Researcher: The target is the flagellar protein FliJ from Celerinatantimonas. The site lies along its helices, where aromatic and aliphatic side chains sit among glutamines and charged residues. We start from a 73-residue minibinder.

Target sequence: MAINALMILCEQLKKQEQQAVAEFSQARQQLASFEHQLRQLEDYRHNYMLQAMERGSDGMLAAGFHQYQSFIQTIEKAETEQQQSVVQLRTNVERKRQIWLDLANRHKALEQLIERQRQQKAQKQARAEQKLLDEYASMQFVRQSLFPD

Starting binder: MSEKEKVKKLKKEIKKRIKKLRKAKKKASKSGDDIVEVFSINFQITKAEIILHGLENFDDPFPLDFLIEMFED

This is the structural model for those sequences.
Amino acid sequence: MAINALMILCEQLKKQEQQAVAEFSQARQQLASFEHQLRQLEDYRHNYMLQAMERGSDGMLAAGFHQYQSFIQTIEKAETEQQQSVVQLRTNVERKRQIWLDLANRHKALEQLIERQRQQKAQKQARAEQKLLDEYASMQFVRQSLFPD
Amino acid sequence: MSEKEKVKKLKKEIKKRIKKLRKAKKKASKSGDDIVEVFSINFQITKAEIILHGLENFDDPFPLDFLIEMFED
């Protein structure tokens, strides 16, 4: 494969790698936001449970306790749903990380291949140039040997 | 406007918002392009449902203050 074609492919991989790392970073930020939302729900449920206990010690009616309990259960359901979302987002983040790492490895490997081919081409060109210089010197020697002034 | 009328109006607005959010979730789910958008809309529905549940089941001002603090962002 011609070195120019390899360089074009390498530039395409570099762009794909740059896009993949951006998508991985965005997914991490989105996951962090959802994890924060889950912690907010947990904190709200905990604070609400403490308030229900405090109001119970003040002689709140049994109907008031059931309303607090029902509300806590609603928050617990929300926590379960948010946790399920967090799990799926964690899986998505790992998938994007693997895509990025694969592209980064492929880009690096192609860069190394291109450099090896450049070195081989330069060495082959240097030997060909030396061969021509040797041939020219041989021709000049023969010419002076045949046509002495 | 009395506090009862303000609460009734707020419940009505929250129910209206939940309906809009459910339509948006259904639309986002059909496209299938962005699971994060669907999850974000679902969390907004969940928050609105928690607020509505509190308004429908409590006259106690602490649950309302707690709900306001929870969603003030």
């Amino acid at each position: 494969m011609a070195i120019n074609a390899l360089m074009i492919l390498c530039e395409q991989l570099k762009k794909q790698e740059q896009q993949a790392v951006a998508e991985f970073s965005q997914a991490r930020q989105q996951l962090a936001s959802f994890e924060h939302q889950l912690r907010q729900l947990e904190d709200y449920r905990h604070n609400y449970m403490l308030q229900a206990m405090e109001r119970g010690s003040d002689g709140m009616l049994a109907a008031g306790f059931h309303q607090y309990q029902s509300f806590i259960q609603t928050i617990e359901k929300a926590e379960t749903e948010q946790q399920q979302s967090v799990v799926q987002l964690r899986t998505n983040v790992e998938r994007k990380r693997q895509i990025w790492l694969d592209l980064a490895n492929r880009h690096k490997a192609l860069e190394q291949l291109i450099e090896r081919q450049r070195q081989q081409k330069a060495q082959k060109q240097a030997r060909a140039e030396q061969k021509l210089l040797d041939e020219y010197a041989s021709m000049q020697f023969v010419r002076q040997s045949l046509f002495p002034d | 406007m009395s506090e009862k009328e303000k609460v009734k109006k707020l419940k009505k607005e929250i129910k209206k918002r939940i309906k809009k959010l459910r339509k948006a979730k259904k639309k986002a789910s059909k496209s299938g392009d962005d699971i994060v958008e669907v999850f974000s809309i679902n969390f907004q529905i969940t928050k609105a449902e928690i607020i509505l549940h509190g308004l429908e089941n409590f006259d106690d001002p602490f649950p309302l203050d707690f709900l306001i603090e929870m969603f003030e962002d």

How do the two meet?

Modeller: All the structures and binding effects here are inferred by computation, not measured. The binder's second helix lays Val36, Phe39, Phe43 and Ile50 along a target strip that includes Phe34, Leu41 and Phe71. Its third helix faces target Tyr44 and Tyr48. Each design is compared with the incumbent, the best one so far.

Researcher: What does F71Y do in the binder's third helix?

Modeller: It comes out ahead in the prediction and becomes the incumbent. Neither ring at binder position 71 holds a steady contact with the target. Elsewhere, binder Ile50 gains packing against target Thr74, and binder Asp73 gains a hydrogen bond to target Tyr44, so the benefit may be indirect.

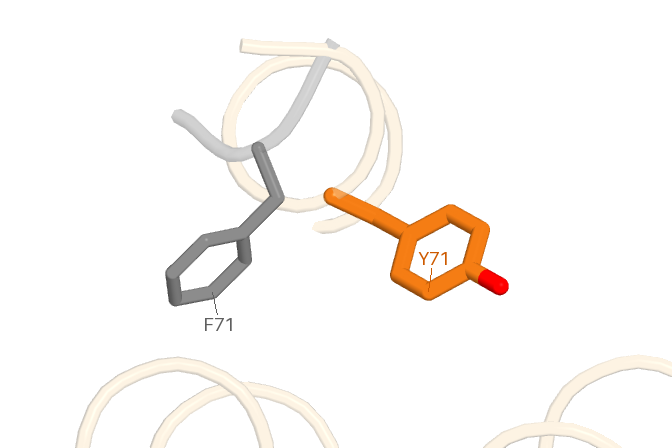
The binder's F71Y mutation, with the old side chain gray and the new one orange; target residues are blue in close-ups, though none is near enough here. The close-ups each come from a single predicted structure, whose polar contacts are dashed; the description keeps to bonds found in a majority of the models.

Researcher: And F43Y+N57Y+D60N on top of that?

Modeller: This design is expected to be a stronger binder, and all three mutations are kept. Binder Tyr43 retains the packing against target Gln37, Leu41 and Gln82, a partly polar patch that plausibly suits a ring with a hydroxyl. Binder Tyr57 rests against target Gln67, replacing a backbone hydrogen bond, while the binder's loop residue Asn60 just grazes that glutamine. Binder His53 also gains a hydrogen bond to target Ser70. No single mutation can take the credit.

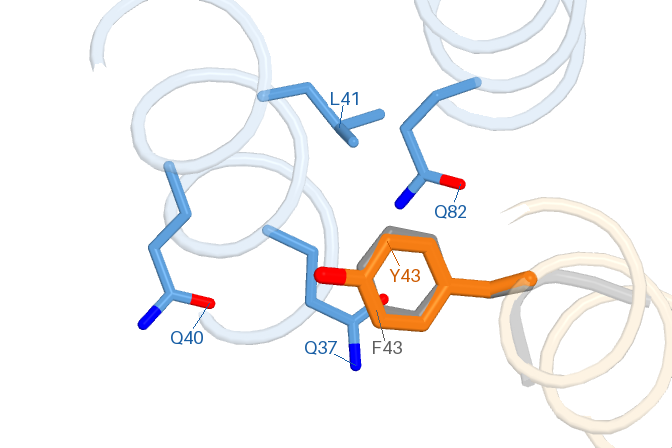
F43Y beside target Gln37, Gln40, Leu41 and Gln82.

Researcher: What about T46S, in the middle of the second helix?

Modeller: The prediction is essentially level, so the incumbent keeps Thr46. Threonine only brushes target Ala78 and Glu81, whereas the smaller serine sits against the alanine and hydrogen-bonds to the glutamate. Those closer contacts bring no evident advantage.

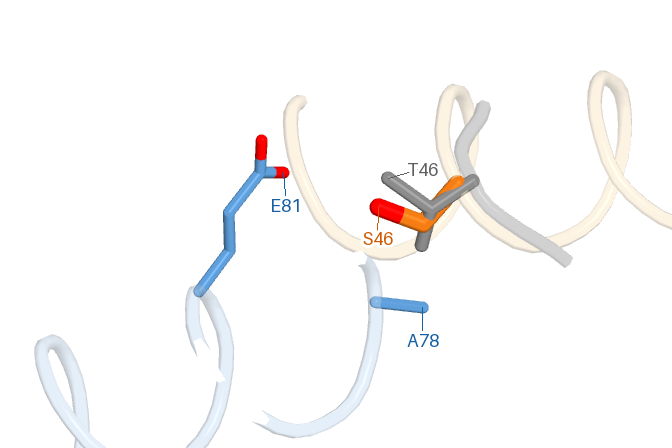
T46S with target Ala78 and Glu81.

Researcher: How does F39Y+Y57F+F62A fare?

Modeller: It comes out behind in the prediction. Binder Tyr39 keeps target Phe34, Ser85 and Gln88 but loses Leu89. Binder Phe57 trades packing against target Gln67 for a backbone hydrogen bond, and the small binder Ala62 gives up target Tyr48. Reduced nonpolar contact may explain the result, though the mutations cannot be separated.

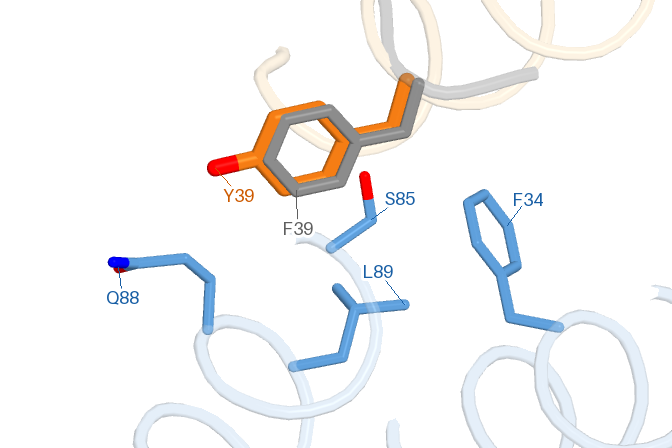
F39Y among target Phe34, Ser85, Gln88 and Leu89.

Researcher: G54F+P61Y adds rings to the second helix and the following loop. What happens?

Modeller: A weaker binder is expected. Binder Gly54 only skims target Phe71, while the new phenylalanine lies against target Asn47 and Tyr48. Binder Tyr61 contacts target Gln51 and Arg55, replacing a backbone hydrogen bond to that arginine. But the binder shifts, losing contacts with target Leu89, Thr74 and Ser70. The added bulk seems to be accommodated at the expense of the existing fit.

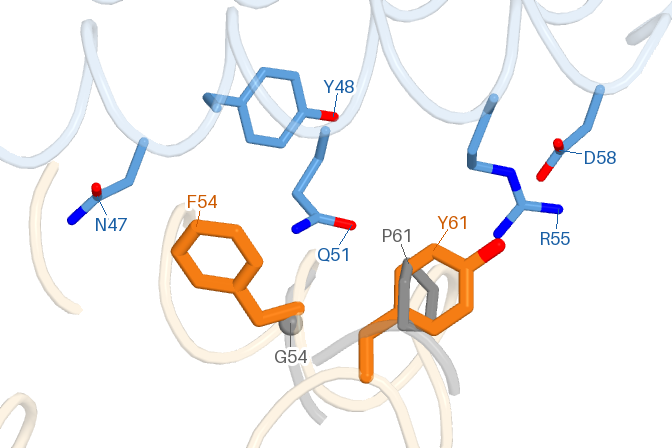
G54F+P61Y near target Asn47, Tyr48, Gln51 and Arg55, with the old binder laid onto the new pose.

Researcher: What does the prediction make of H53N+P63M?

Modeller: It comes out ahead and is the new incumbent. Binder Asn53 preserves histidine's hydrogen bond to target Ser70 and contact with target Phe71, and also reaches target Thr74. In the third helix, binder Pro63 lies against target Arg55, whereas methionine meets target Tyr48 and Phe71. A flexible nonpolar chain plausibly suits those rings, although either mutation could supply the gain.

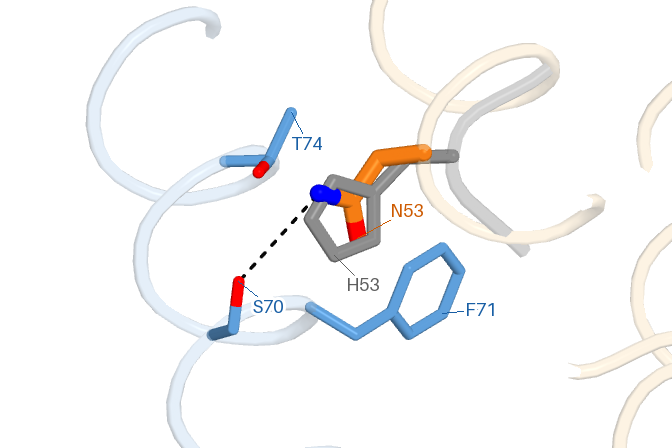
H53N next to target Ser70, Phe71 and Thr74.

Researcher: And F62E by itself?

Modeller: That design is expected to be a much weaker binder. Binder Phe62 covers target Tyr48, Gln51 and Arg55, and glutamate exchanges all that packing for a salt bridge to the arginine. In this setting, the charge pair apparently cannot replace the ring's broad surface.

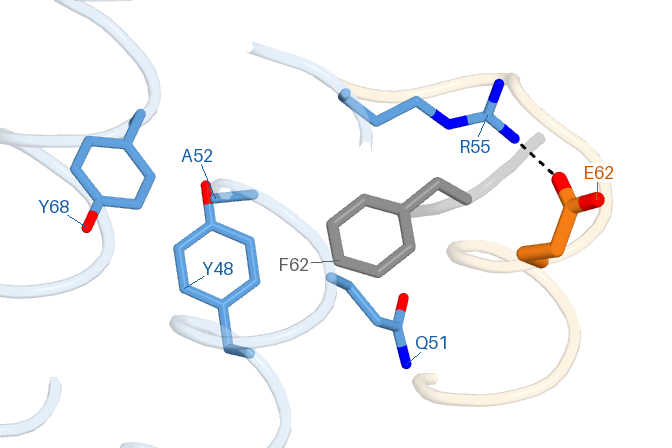
F62E with target Tyr48, Gln51, Ala52, Arg55 and Tyr68.

Researcher: How about Y43N+F62L?

Modeller: It falls far behind in the prediction. The binder cannot be placed reliably, so there are no new contacts to interpret. The mutations remove one ring from target Gln37, Leu41 and Gln82 and another from target Tyr48, Gln51 and Arg55, which may undermine two patches at once.

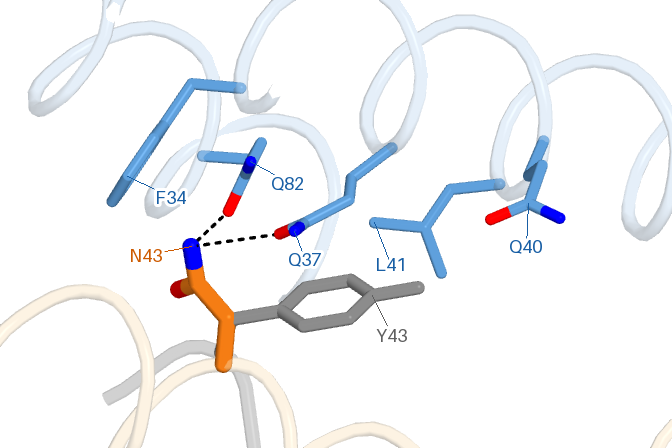
Y43N with target Phe34, Gln37, Gln40, Leu41 and Gln82.

Researcher: What comes of S29I+F39L+F62E+M63F?

Modeller: Predicted binding is about unchanged, and the incumbent stays. Binder position 29 has no steady target contact either way. Binder Leu39 keeps target Phe34 and Ser85 but drops Gln88 and Leu89, and binder Glu62 hardly reaches target Gln51. Binder Phe63 meets target Tyr48 and Phe71 as methionine does, while binder Asp59 gains a salt bridge to target Arg55. The new ring or that bridge might offset F62E, but neither is isolated. Evidently the cost of losing binder Phe62 depends on the rest of the design.

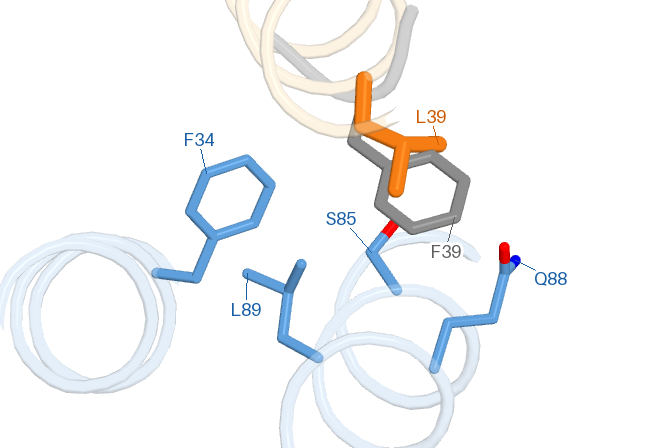
F39L facing target Phe34, Ser85, Gln88 and Leu89.

Researcher: Where does Y43N+I50F+Y57T+D73A land?

Modeller: Far behind in the prediction, with no dependable bound arrangement. In the incumbent, binder Ile50 fits among target Phe71, Thr74, Ile75 and Ala78, where phenylalanine might be crowded. The design also removes two contacting tyrosines and the aspartate that hydrogen-bonds to target Tyr44. Any of these could contribute.

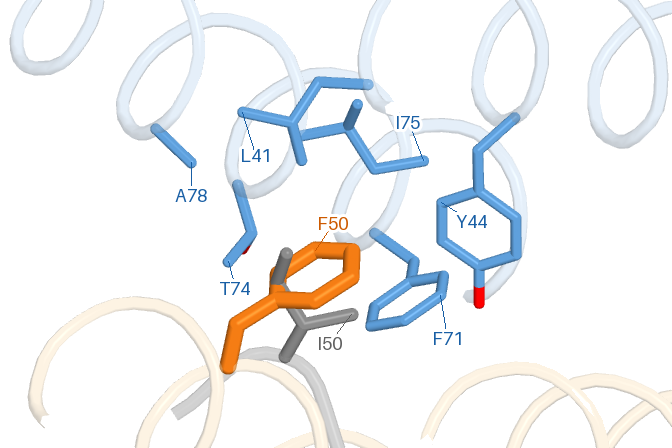
I50F amid target Leu41, Tyr44, Phe71, Thr74, Ile75 and Ala78.

Researcher: And N53S+G54L+F62I?

Modeller: A much weaker binder is expected, and its placement is uncertain. Serine shortens the side chain that bonds to target Ser70, leucine adds bulk beside target Phe71, and isoleucine replaces the ring against target Tyr48. Both designs that enlarge binder Gly54 lose ground, suggesting limited room, but both carry other mutations.

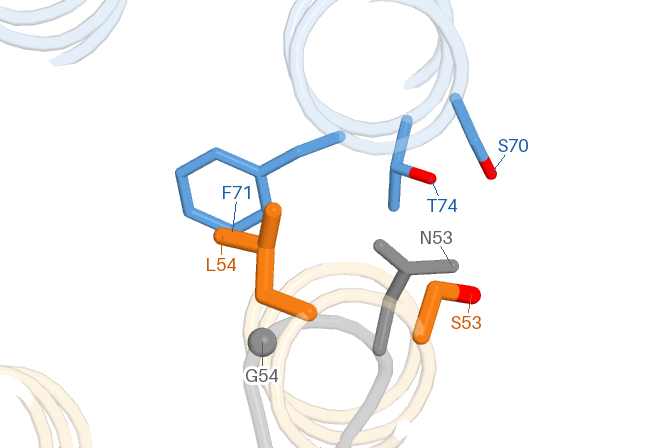
N53S+G54L near target Ser70, Phe71 and Thr74, with the variant laid onto the earlier design's pose.

Researcher: What happens with F39I+F62V+M63I+D73K?

Modeller: It comes out far behind in the prediction, again without a trustworthy pose. The first three mutations stay hydrophobic, but their short, branched side chains may lack the reach of phenylalanine and methionine. Lysine also reverses the charge of the binder's terminal side chain, a partner of target Tyr44. The cause remains unresolved.

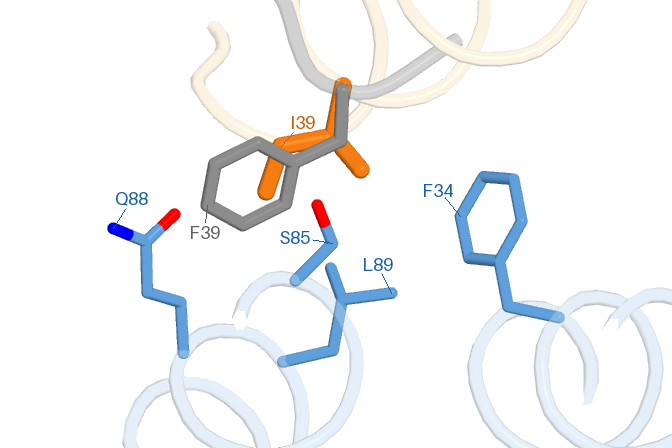
F39I with target Phe34, Ser85, Gln88 and Leu89.

Researcher: How does F39Y+F62Y+M63R compare?

Modeller: It is expected to be a far weaker binder. Of the original ring's partners, binder Tyr39 retains only target Ser85, and binder Tyr62 has no lasting target contact. Binder Arg63 keeps target Tyr48 but exchanges target Phe71 for Gln51. All three mutations add polarity, so the cost of burying polar groups is a possible reason.

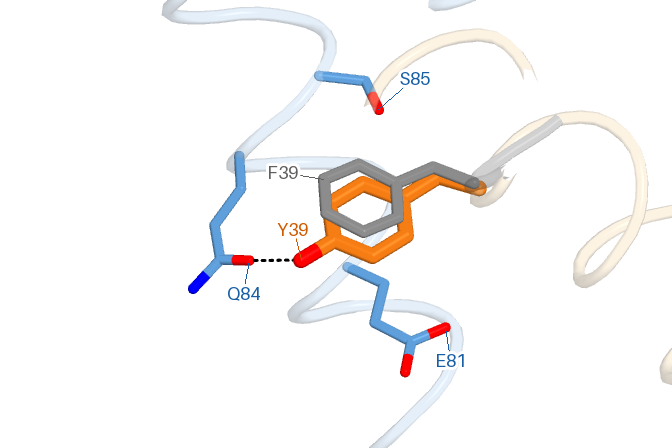
F39Y near target Glu81, Gln84 and Ser85, with the old binder laid onto the new pose.

Researcher: What about F39H+T46K+D73Y?

Modeller: In the prediction it comes out behind. Binder His39 hydrogen-bonds to target Ser85 and Gln88 but loses Leu89. Binder Lys46 keeps target Ala78 and adds a salt bridge to target Glu81, yet sits near the like charge of target Lys77. Binder Tyr73 gives up the hydrogen bond and packing with target Tyr44. The new polar contacts seem insufficient to cover those costs.

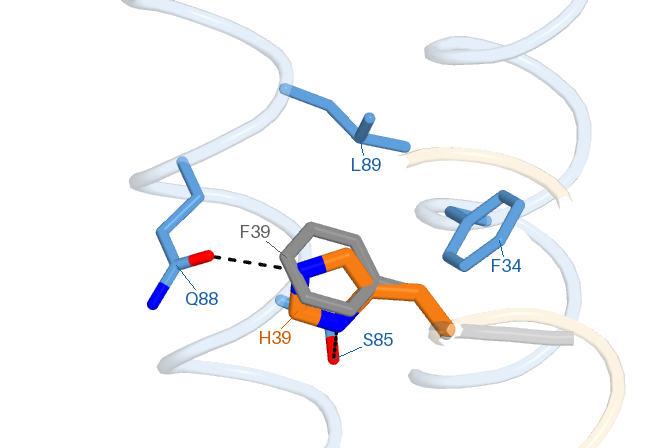
F39H beside target Phe34, Ser85, Gln88 and Leu89.

Researcher: And S40F+I50V+M63L?

Modeller: This design is expected to be a weaker binder. Binder Phe40, despite its size, only skims target Phe34 and Gln37, and binder Leu63 keeps methionine's aromatic partners. Binder Val50, a carbon smaller than isoleucine, holds target Phe71 and Thr74 but loses Ile75 and Ala78. Underfilling that patch is a plausible cause, though I50V is not isolated.

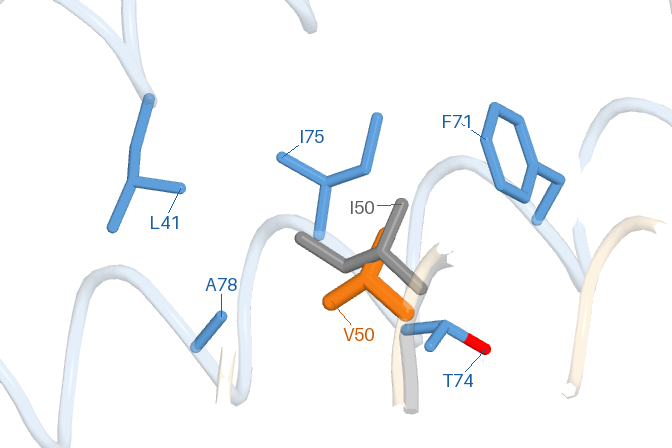
I50V among target Leu41, Phe71, Thr74, Ile75 and Ala78.

Researcher: What does E13K do in the first helix?

Modeller: It roughly ties with the incumbent in the prediction and is not kept. Neither side chain makes a steady contact with the target, which fits a charge reversal having little effect.

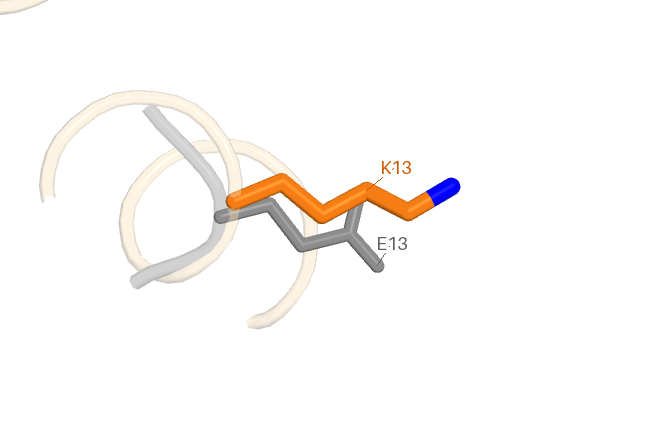
E13K, with no target residue close enough to draw.

Researcher: How does I18L+D34S+F58Y+M70I fare?

Modeller: It is expected to be a stronger binder and takes over as the incumbent. Binder position 18, in the first helix, and loop positions 34 and 58 make no persistent target contact before or after. Binder Ile70 lies against target Tyr44, as methionine does. The contacts do not explain this gain.

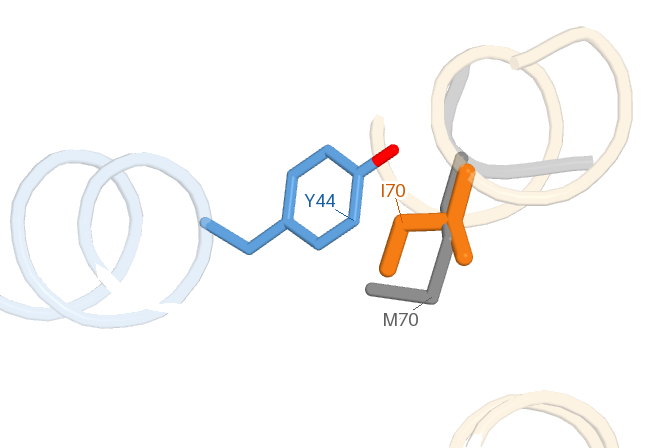
M70I beside target Tyr44.

Researcher: What about F39L alone?

Modeller: It comes out behind in the prediction, so binder Phe39 stays. Leucine still meets target Phe34, Ser85 and Leu89 but misses Gln88. Along the same helix, binder Ile35 loses target Leu89, binder Asn42 its hydrogen bond to target Glu81, and binder Glu49 its salt bridge to target Lys77. New contacts from binder Thr46 to target Glu81 and binder Phe62 to target Ala52 apparently do not compensate. The larger ring may help seat the helix, although the earlier level design containing F39L suggests that other mutations can mask its loss.

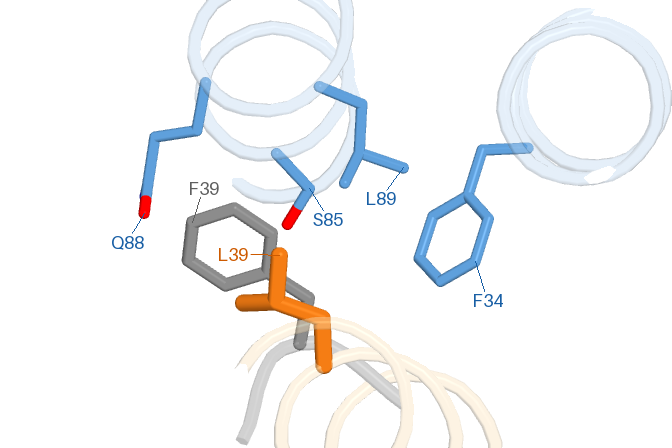
F39L with target Phe34, Ser85, Gln88 and Leu89.

Researcher: Which design is best overall?

Modeller: The one carrying I18L+D34S+F43Y+H53N+N57Y+F58Y+D60N+P63M+M70I+F71Y. It is expected to be a much stronger binder than the starting design, and its interface is predicted with confidence.

Its sequence: MSEKEKVKKLKKEIKKRLKKLRKAKKKASKSGDSIVEVFSINYQITKAEIILNGLEYYDNPFMLDFLIEIYED

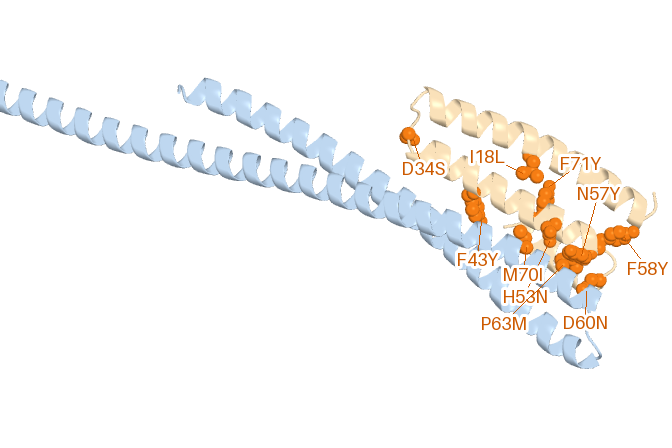
The whole final complex, with the target pale blue, the binder pale orange and the side chains that differ from the start as orange spheres.

Researcher: So what does this target want from a binder?

Modeller: The predictions favor a long, well-fitted nonpolar face edged with polar contacts. On the binder's second helix, that means phenylalanine at 39 against target Phe34 and Leu89, an aromatic such as tyrosine at 43 against target Gln37, Leu41 and Gln82, and isoleucine at 50 against target Phe71, Thr74 and Ile75. Alongside them, binder Asn42, Glu49 and Asn53 pair with target Glu81, Lys77 and Ser70, respectively, and binder Tyr57 rests on target Gln67.

On the third helix, they favor binder Phe62 against target Arg55 and a sizeable nonpolar residue such as methionine at 63 against target Tyr48 and Phe71. Binder Phe66, Ile70 and the terminal Asp73 gather around target Tyr44. Single mutations support the choice of binder Phe39 and Phe62, while the other preferences rest on combined mutations or modelled contacts.

The predictions generally disfavor shrinking the main packing residues, trading their surface for a hydrogen bond or salt bridge, and, less certainly, adding bulk at binder Gly54.